Redesigning a minibinder against Mu-like prophage protein gp16

Our target was Mu-like prophage protein gp16 from Treponema, with this sequence: MDKRSNRSRLISLIHAQKNSAGLDEETYRLIVSGATGKHSCSECSMKELKEIFSDLNSVLSKQGKECYSFYPRWENPSMCDAVTARAKKLLGKDWKKRLDLFAKSRFKKDSYTKCDNNELKSVMAFLSKIDRKERVAK

The minibinder started out as: GPTLAEQYEAIEEEEDIEDEEQMERLFALTSEFAEEQVGEVETEEDFQELVAEHAGDNEELQPLLKYYLNEFLEAQ

All the structures and outcomes here were computed, and none was measured in an experiment.

We began with E44->S/Q76->L. Binder E44, on helix 3, rested against target W74, while Q76, at the binder's tail, had no steady partner. Against the starting design, our first baseline, the pair was predicted to leave a poorer binder. The variant could not be placed reliably on the target, so a weakened W74 contact was only a possible cause.

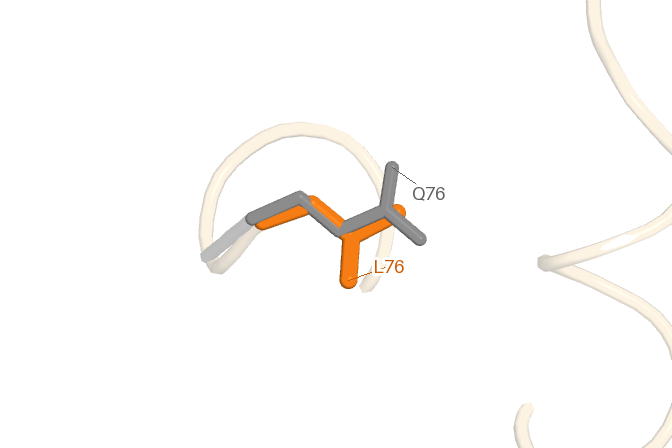
Q76->L, laid onto the earlier pose, with the old side chain gray and the new one orange; target residues, blue in close-ups, are too distant to be drawn. In every panel, a dashed line is a polar contact in that particular model; the text counts only contacts that most of the models share.

Next came M23->V/T43->S. Binder M23, on helix 2, lay against target M124 and A125, and T43, in a binder loop, grazed target W74. In the modelled complex, this variant bound far more favorably, and it became the baseline. V23 kept both partners and added target K121, which also formed a salt bridge with binder E24, although helix 4 lost some packing on target M79 and N117. S43 still only grazed W74. The compact valine probably let helix 2 settle better, but the two replacements were never separated.

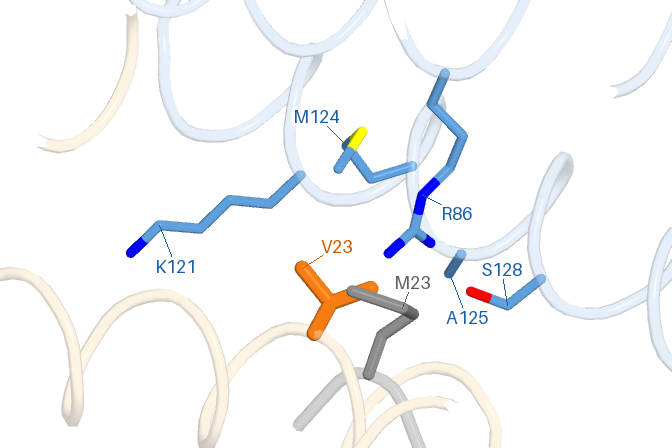
M23->V, with target R86, K121, M124, A125 and S128.

The following step was V23->F/N70->W. Binder V23 sat against target K121, M124 and A125, and N70, on the binder's helix 4, hydrogen-bonded to target N76 and the backbone of E75. The replacements were expected to yield a far looser binder, and were dropped. No dependable pose emerged. A phenyl ring may have been too bulky at 23, or tryptophan may have cost the hydrogen bonds at 70.

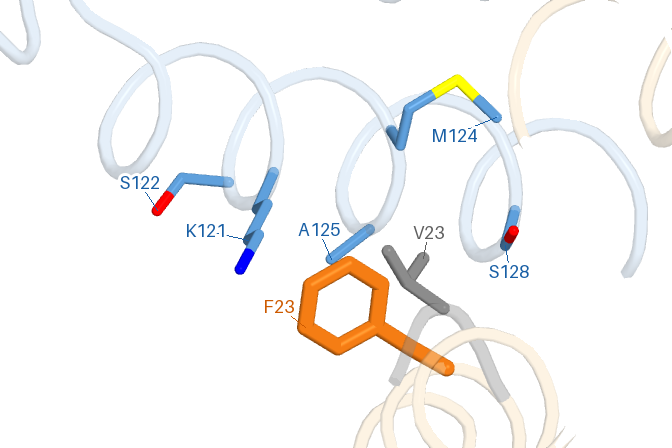
V23->F, with target K121, S122, M124, A125 and S128.

Q22->N/E60->D shortened two binder side chains by one carbon each. Q22 hydrogen-bonded to target S128, while E60 formed a salt bridge with target R86 and touched A82 and M124. The prediction was a much poorer binder than the baseline, with no trustworthy pose. Since the amide and the acid were both preserved, reach probably mattered at one or both positions.

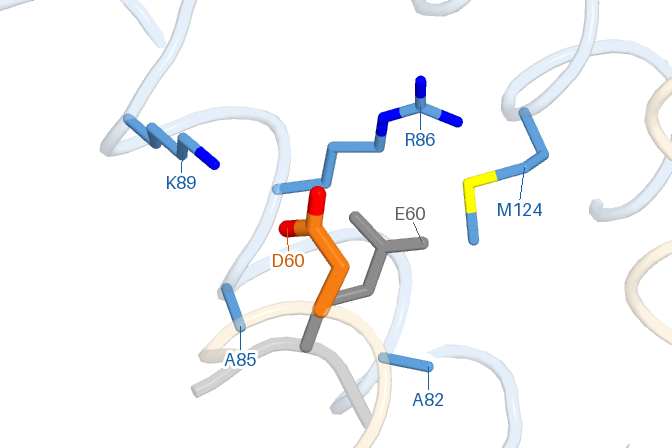
E60->D, with target A82, A85, R86, K89 and M124.

Then came G1->S/V23->M. The binder's G1 had no lasting contact, and its V23 lay against target K121, M124 and A125. Simulations predicted that the variant would bind far less favorably than the baseline, and its placement was uncertain. With position 1 outside the interface, methionine was the likelier cause, in keeping with a preference for a short side chain at 23.

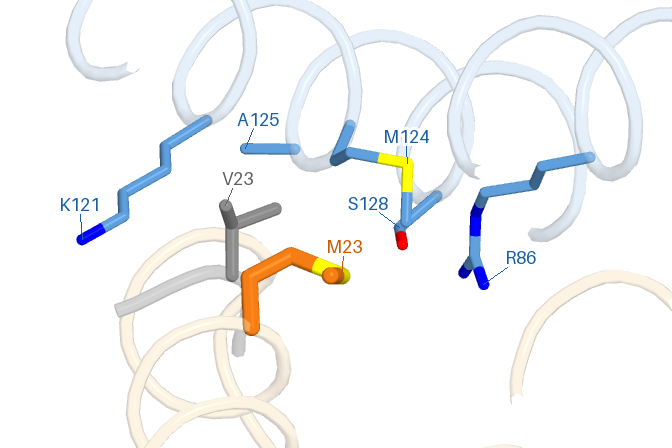
V23->M, with target R86, K121, M124, A125 and S128.

In E24->D/E59->Q, the binder residues were E24, salt-bridged to target K121, and E59, which just brushed target A85. Together the replacements were computed to yield a looser binder, so the baseline stood. D24 hardly reached K121, while Q59 brushed A85 as before. The shorter acid seemed unable to hold the bridge, which may explain the decline.

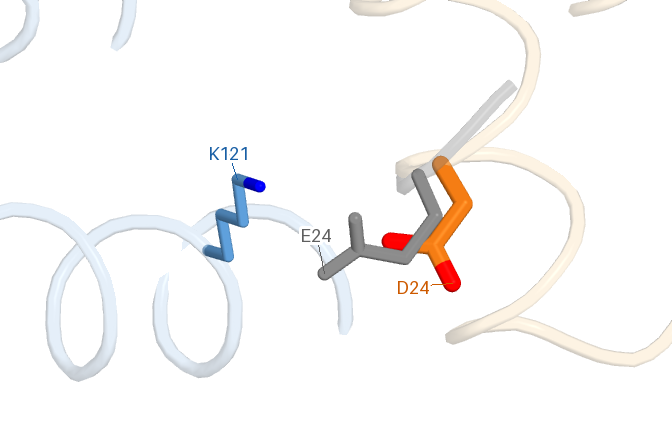
E24->D, with target K121.

We moved to D19->G/E71->Q. Binder D19, in the loop before helix 2, touched target A125, S128 and K129 and formed a salt bridge with R132. Binder E71 formed another with target R73. This step was predicted to leave a better binder, and it became the baseline. Both bridges went, as did that of binder E24, and Q71 had no steady partner. However, the G19 backbone hydrogen-bonded to target S128, and binder E18, E20 and Q22 picked up target R132, K129 and R86, respectively. Removing the aspartate may have let this stretch rearrange along the target's positive charges.

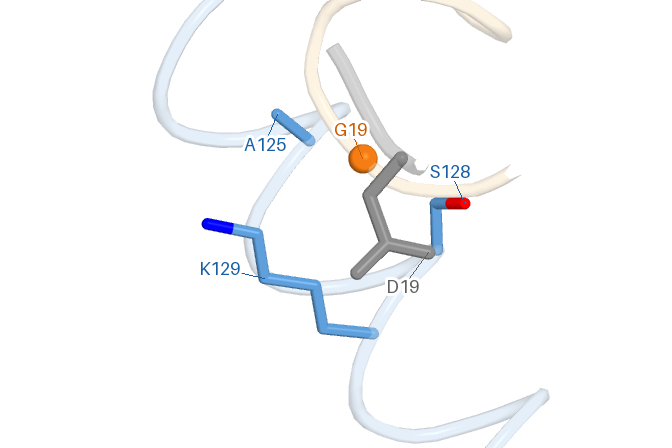
D19->G, with the old binder laid onto the new pose beside target A125, S128 and K129.

E20->Y/E44->Y put tyrosines in place of two binder glutamates. E20 touched target A125 and paired with K129, and E44 leaned on target W74. The modelled variant bound far less favorably than the baseline. Y20 lay against target K121 and A125 without the salt bridge, while Y44 spread over target P72, R73 and W74 and hydrogen-bonded to N6. Elsewhere, binder E12 lost target R86, and binder E14 and E18 lost target R132. The added aromatic contact apparently could not repay those losses.

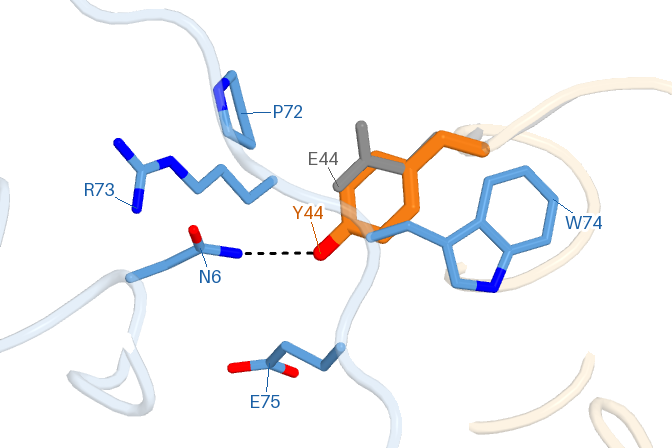
E44->Y, with the old binder laid onto the new pose beside target N6, P72, R73, W74 and E75.

E13->Q/E60->Q exchanged two binder acids for amides. E13 only skimmed target R132 and R135, whereas E60 bridged to target R86 and touched M124. The pair was predicted to yield a much looser binder. Q13 made no steady contact, and Q60 met R86 with a hydrogen bond in place of the salt bridge, also touching target K89. Taken with the aspartate variant, this suggested that position 60 needed both charge and length.

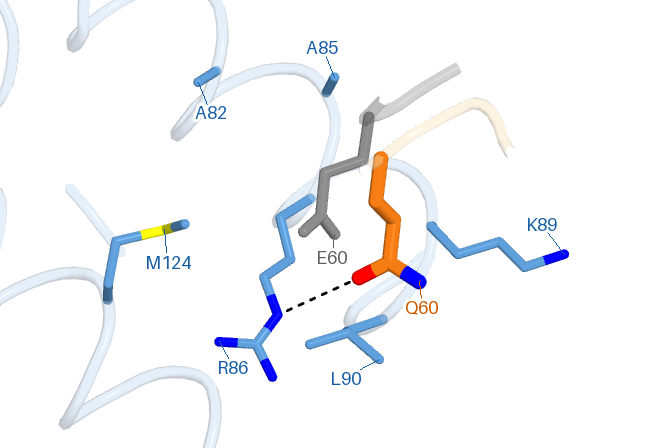
E60->Q, with target A82, A85, R86, K89, L90 and M124.

On the same baseline came V41->A/Y68->I. Binder V41, in a loop, pressed on target W74, and binder Y68 lightly touched target M79. The calculation predicted a far poorer binder, with no reliable structure to inspect. Alanine may have covered W74 too thinly, or the isoleucine may have unsettled helix 4.

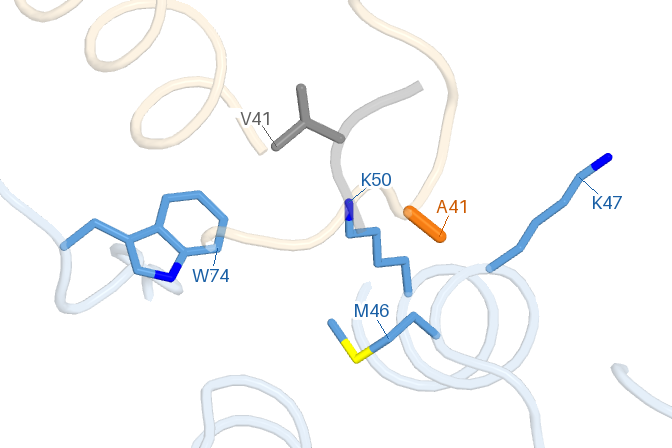
V41->A, laid onto the earlier pose, with target M46, K47, K50 and W74.

E12->G/P63->G brought glycine into two binder helices. E12, on helix 1, had a salt bridge to target R86 and a backbone hydrogen bond to R135. P63, on helix 4, sat against target P77, D81 and A82. In simulations, the variant was predicted to bind less favorably than the baseline. G12 made only a backbone hydrogen bond, to target R132, and G63 scarcely met D81 and A82. The missing bridge, the thinner packing and glycine's flexibility could each have contributed.

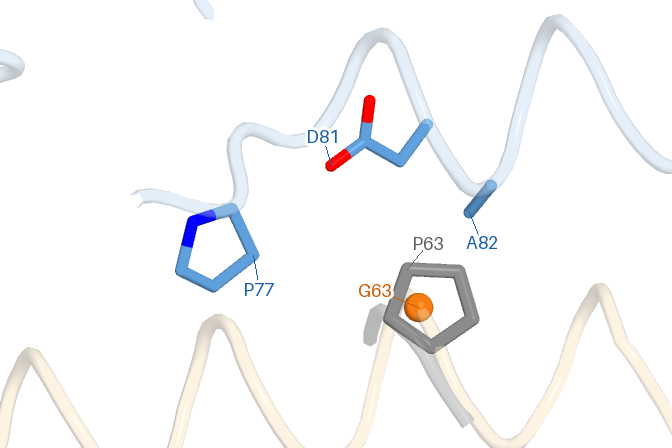
P63->G, with target P77, D81 and A82.

The next step was E18->Q/F27->Y. Binder E18 lay against target R132, and binder F27, on helix 2, against target M79, K121 and M124. These replacements were expected to yield a looser binder, and were not kept. Both new residues retained the old partners, so the contacts did not explain the result. Perhaps a hydroxyl was unwelcome beside the methionines, or the charge near R132 was missed.

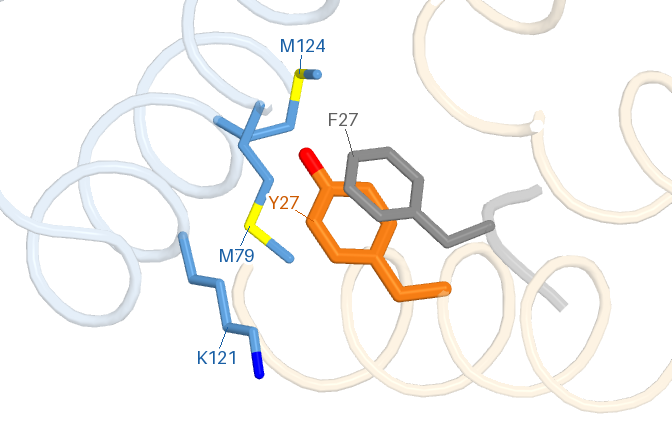
F27->Y, with target M79, K121 and M124.

E59->L/P63->L placed two leucines on the binder's helix 4. E59 had only brushed target A85, while P63 touched target P77, D81 and A82. The pair was predicted to leave a better binder, and it became the baseline. L59 now packed against A85, L63 kept the proline's partners, and binder Q48 gained a hydrogen bond to target E75. Leucine plausibly suited this alanine-bearing surface, and it generally fits a helix better than proline does.

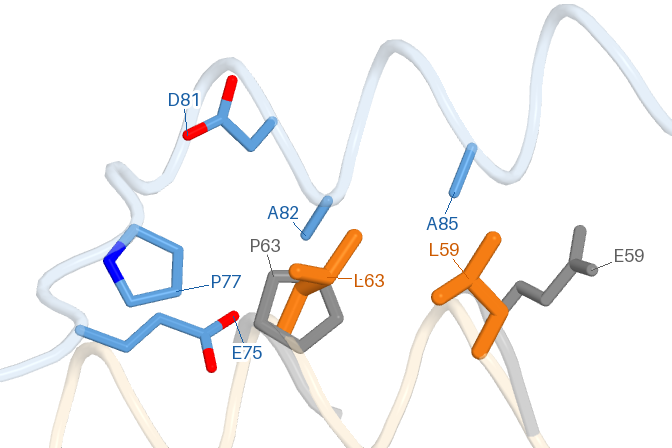
E59->L/P63->L, with target E75, P77, D81, A82 and A85.

From there came E44->Q/L63->A. Binder E44 rested on target W74, and binder L63 on target P77, D81 and A82. In the modelled complex, the variant bound far less favorably than the baseline. Q44 stayed on W74, but A63 no longer reached P77, and binder L59 came away from target A85. Alanine was probably too small for this patch, though the lost charge at 44 could also have counted.

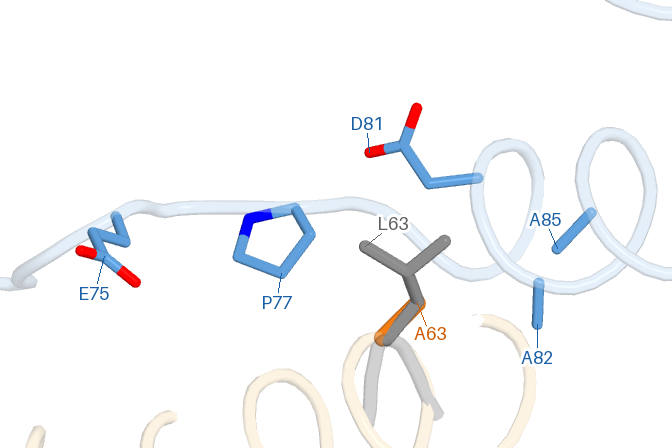
L63->A, with target E75, P77, D81, A82 and A85.

In G19->L/L73->I, binder G19 had its backbone hydrogen bond to target S128, and binder L73, near the end of helix 4, touched target W74. The step yielded a binder predicted to be roughly equivalent to the baseline, which stayed in place. L19 lay against target S128, K129 and R132, and I73 kept W74. Binder E24 regained target K121, while binder E14 and E18 lost R132. Gains and losses seemed to cancel, so the earlier benefit at 19 may have owed more to removing aspartate than to glycine itself.

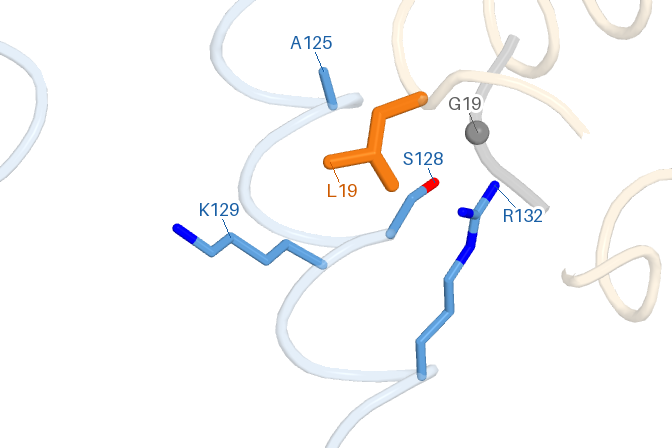
G19->L, with target A125, S128, K129 and R132.

Then we had E13->G/L63->P. Binder E13 sat at the fringe of target R132 and R135, and binder L63 covered target P77, D81 and A82. Against the baseline, the prediction was a poorer binder. G13 only skimmed R135. P63 touched the same residues as leucine, but binder L59 again lost target A85, hinting that L63 helped position its neighbor. Both replacements could also have weakened their helices.

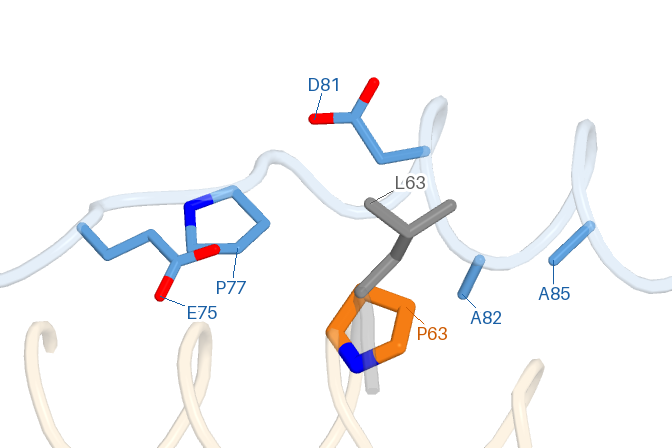
L63->P, with target E75, P77, D81, A82 and A85.

E13->R/K66->F changed binder E13, still at the edge of target R132 and R135, and binder K66, which touched target P77 and formed a salt bridge with E75. This variant was computed to bind far less favorably than the baseline. F66 lay against target W74 and P77 with no bridge, R13 merely grazed R135, and binder G19 and V41 lost target S128 and W74, respectively. Losing the charge pair and bringing arginine near arginines were both plausible causes.

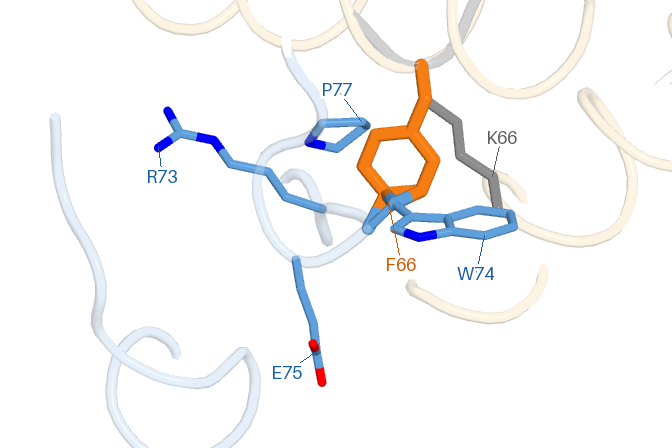
K66->F, with the old binder laid onto the new pose beside target R73, W74, E75 and P77.

The best design overall carried D19->G/M23->V/T43->S/E59->L/P63->L/E71->Q. It was predicted to bind far better than the start, with a confidently modelled interface, and its sequence was: GPTLAEQYEAIEEEEDIEGEEQVERLFALTSEFAEEQVGEVESEEDFQELVAEHAGDNLELQLLLKYYLNQFLEAQ

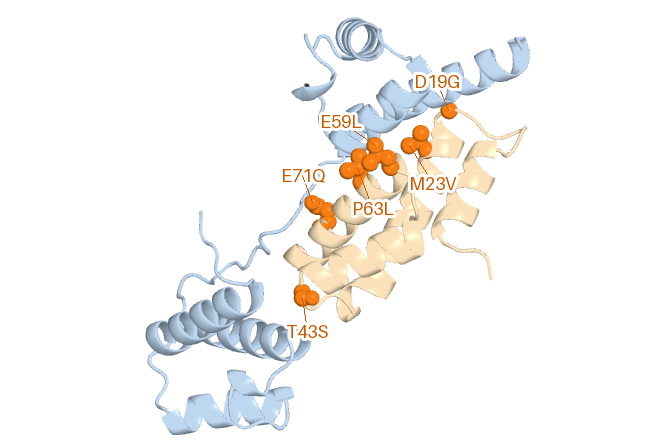
The whole final complex, with the target pale blue, the binder pale orange and the side chains that differ from the start as orange spheres.

So what did this target want? Because replacements came in pairs, the answer for each position remained an inference. On the binder's helix 2, the predictions favored a compact valine at 23 against target K121, M124 and A125, with phenylalanine at 27 beside it. On helix 4, they favored leucines at 59 and 63 over the target surface from P77 to A85. Binder V41, E44, F47 and L73 gathered around target W74.

Around that packing, the predictions favored matching charges with enough reach: binder glutamates at 12 and 60 for target R86, glutamate at 20 for target K129, and lysine at 66 for target E75. Binder Q22 supplied hydrogen bonds, and glycine or leucine served at 19. The predictions disfavored long or bulky residues at binder position 23, a shortened or neutralized acid at 60, glycine, alanine or proline at 63, and aromatic rings in place of the salt bridges at 20 and 66.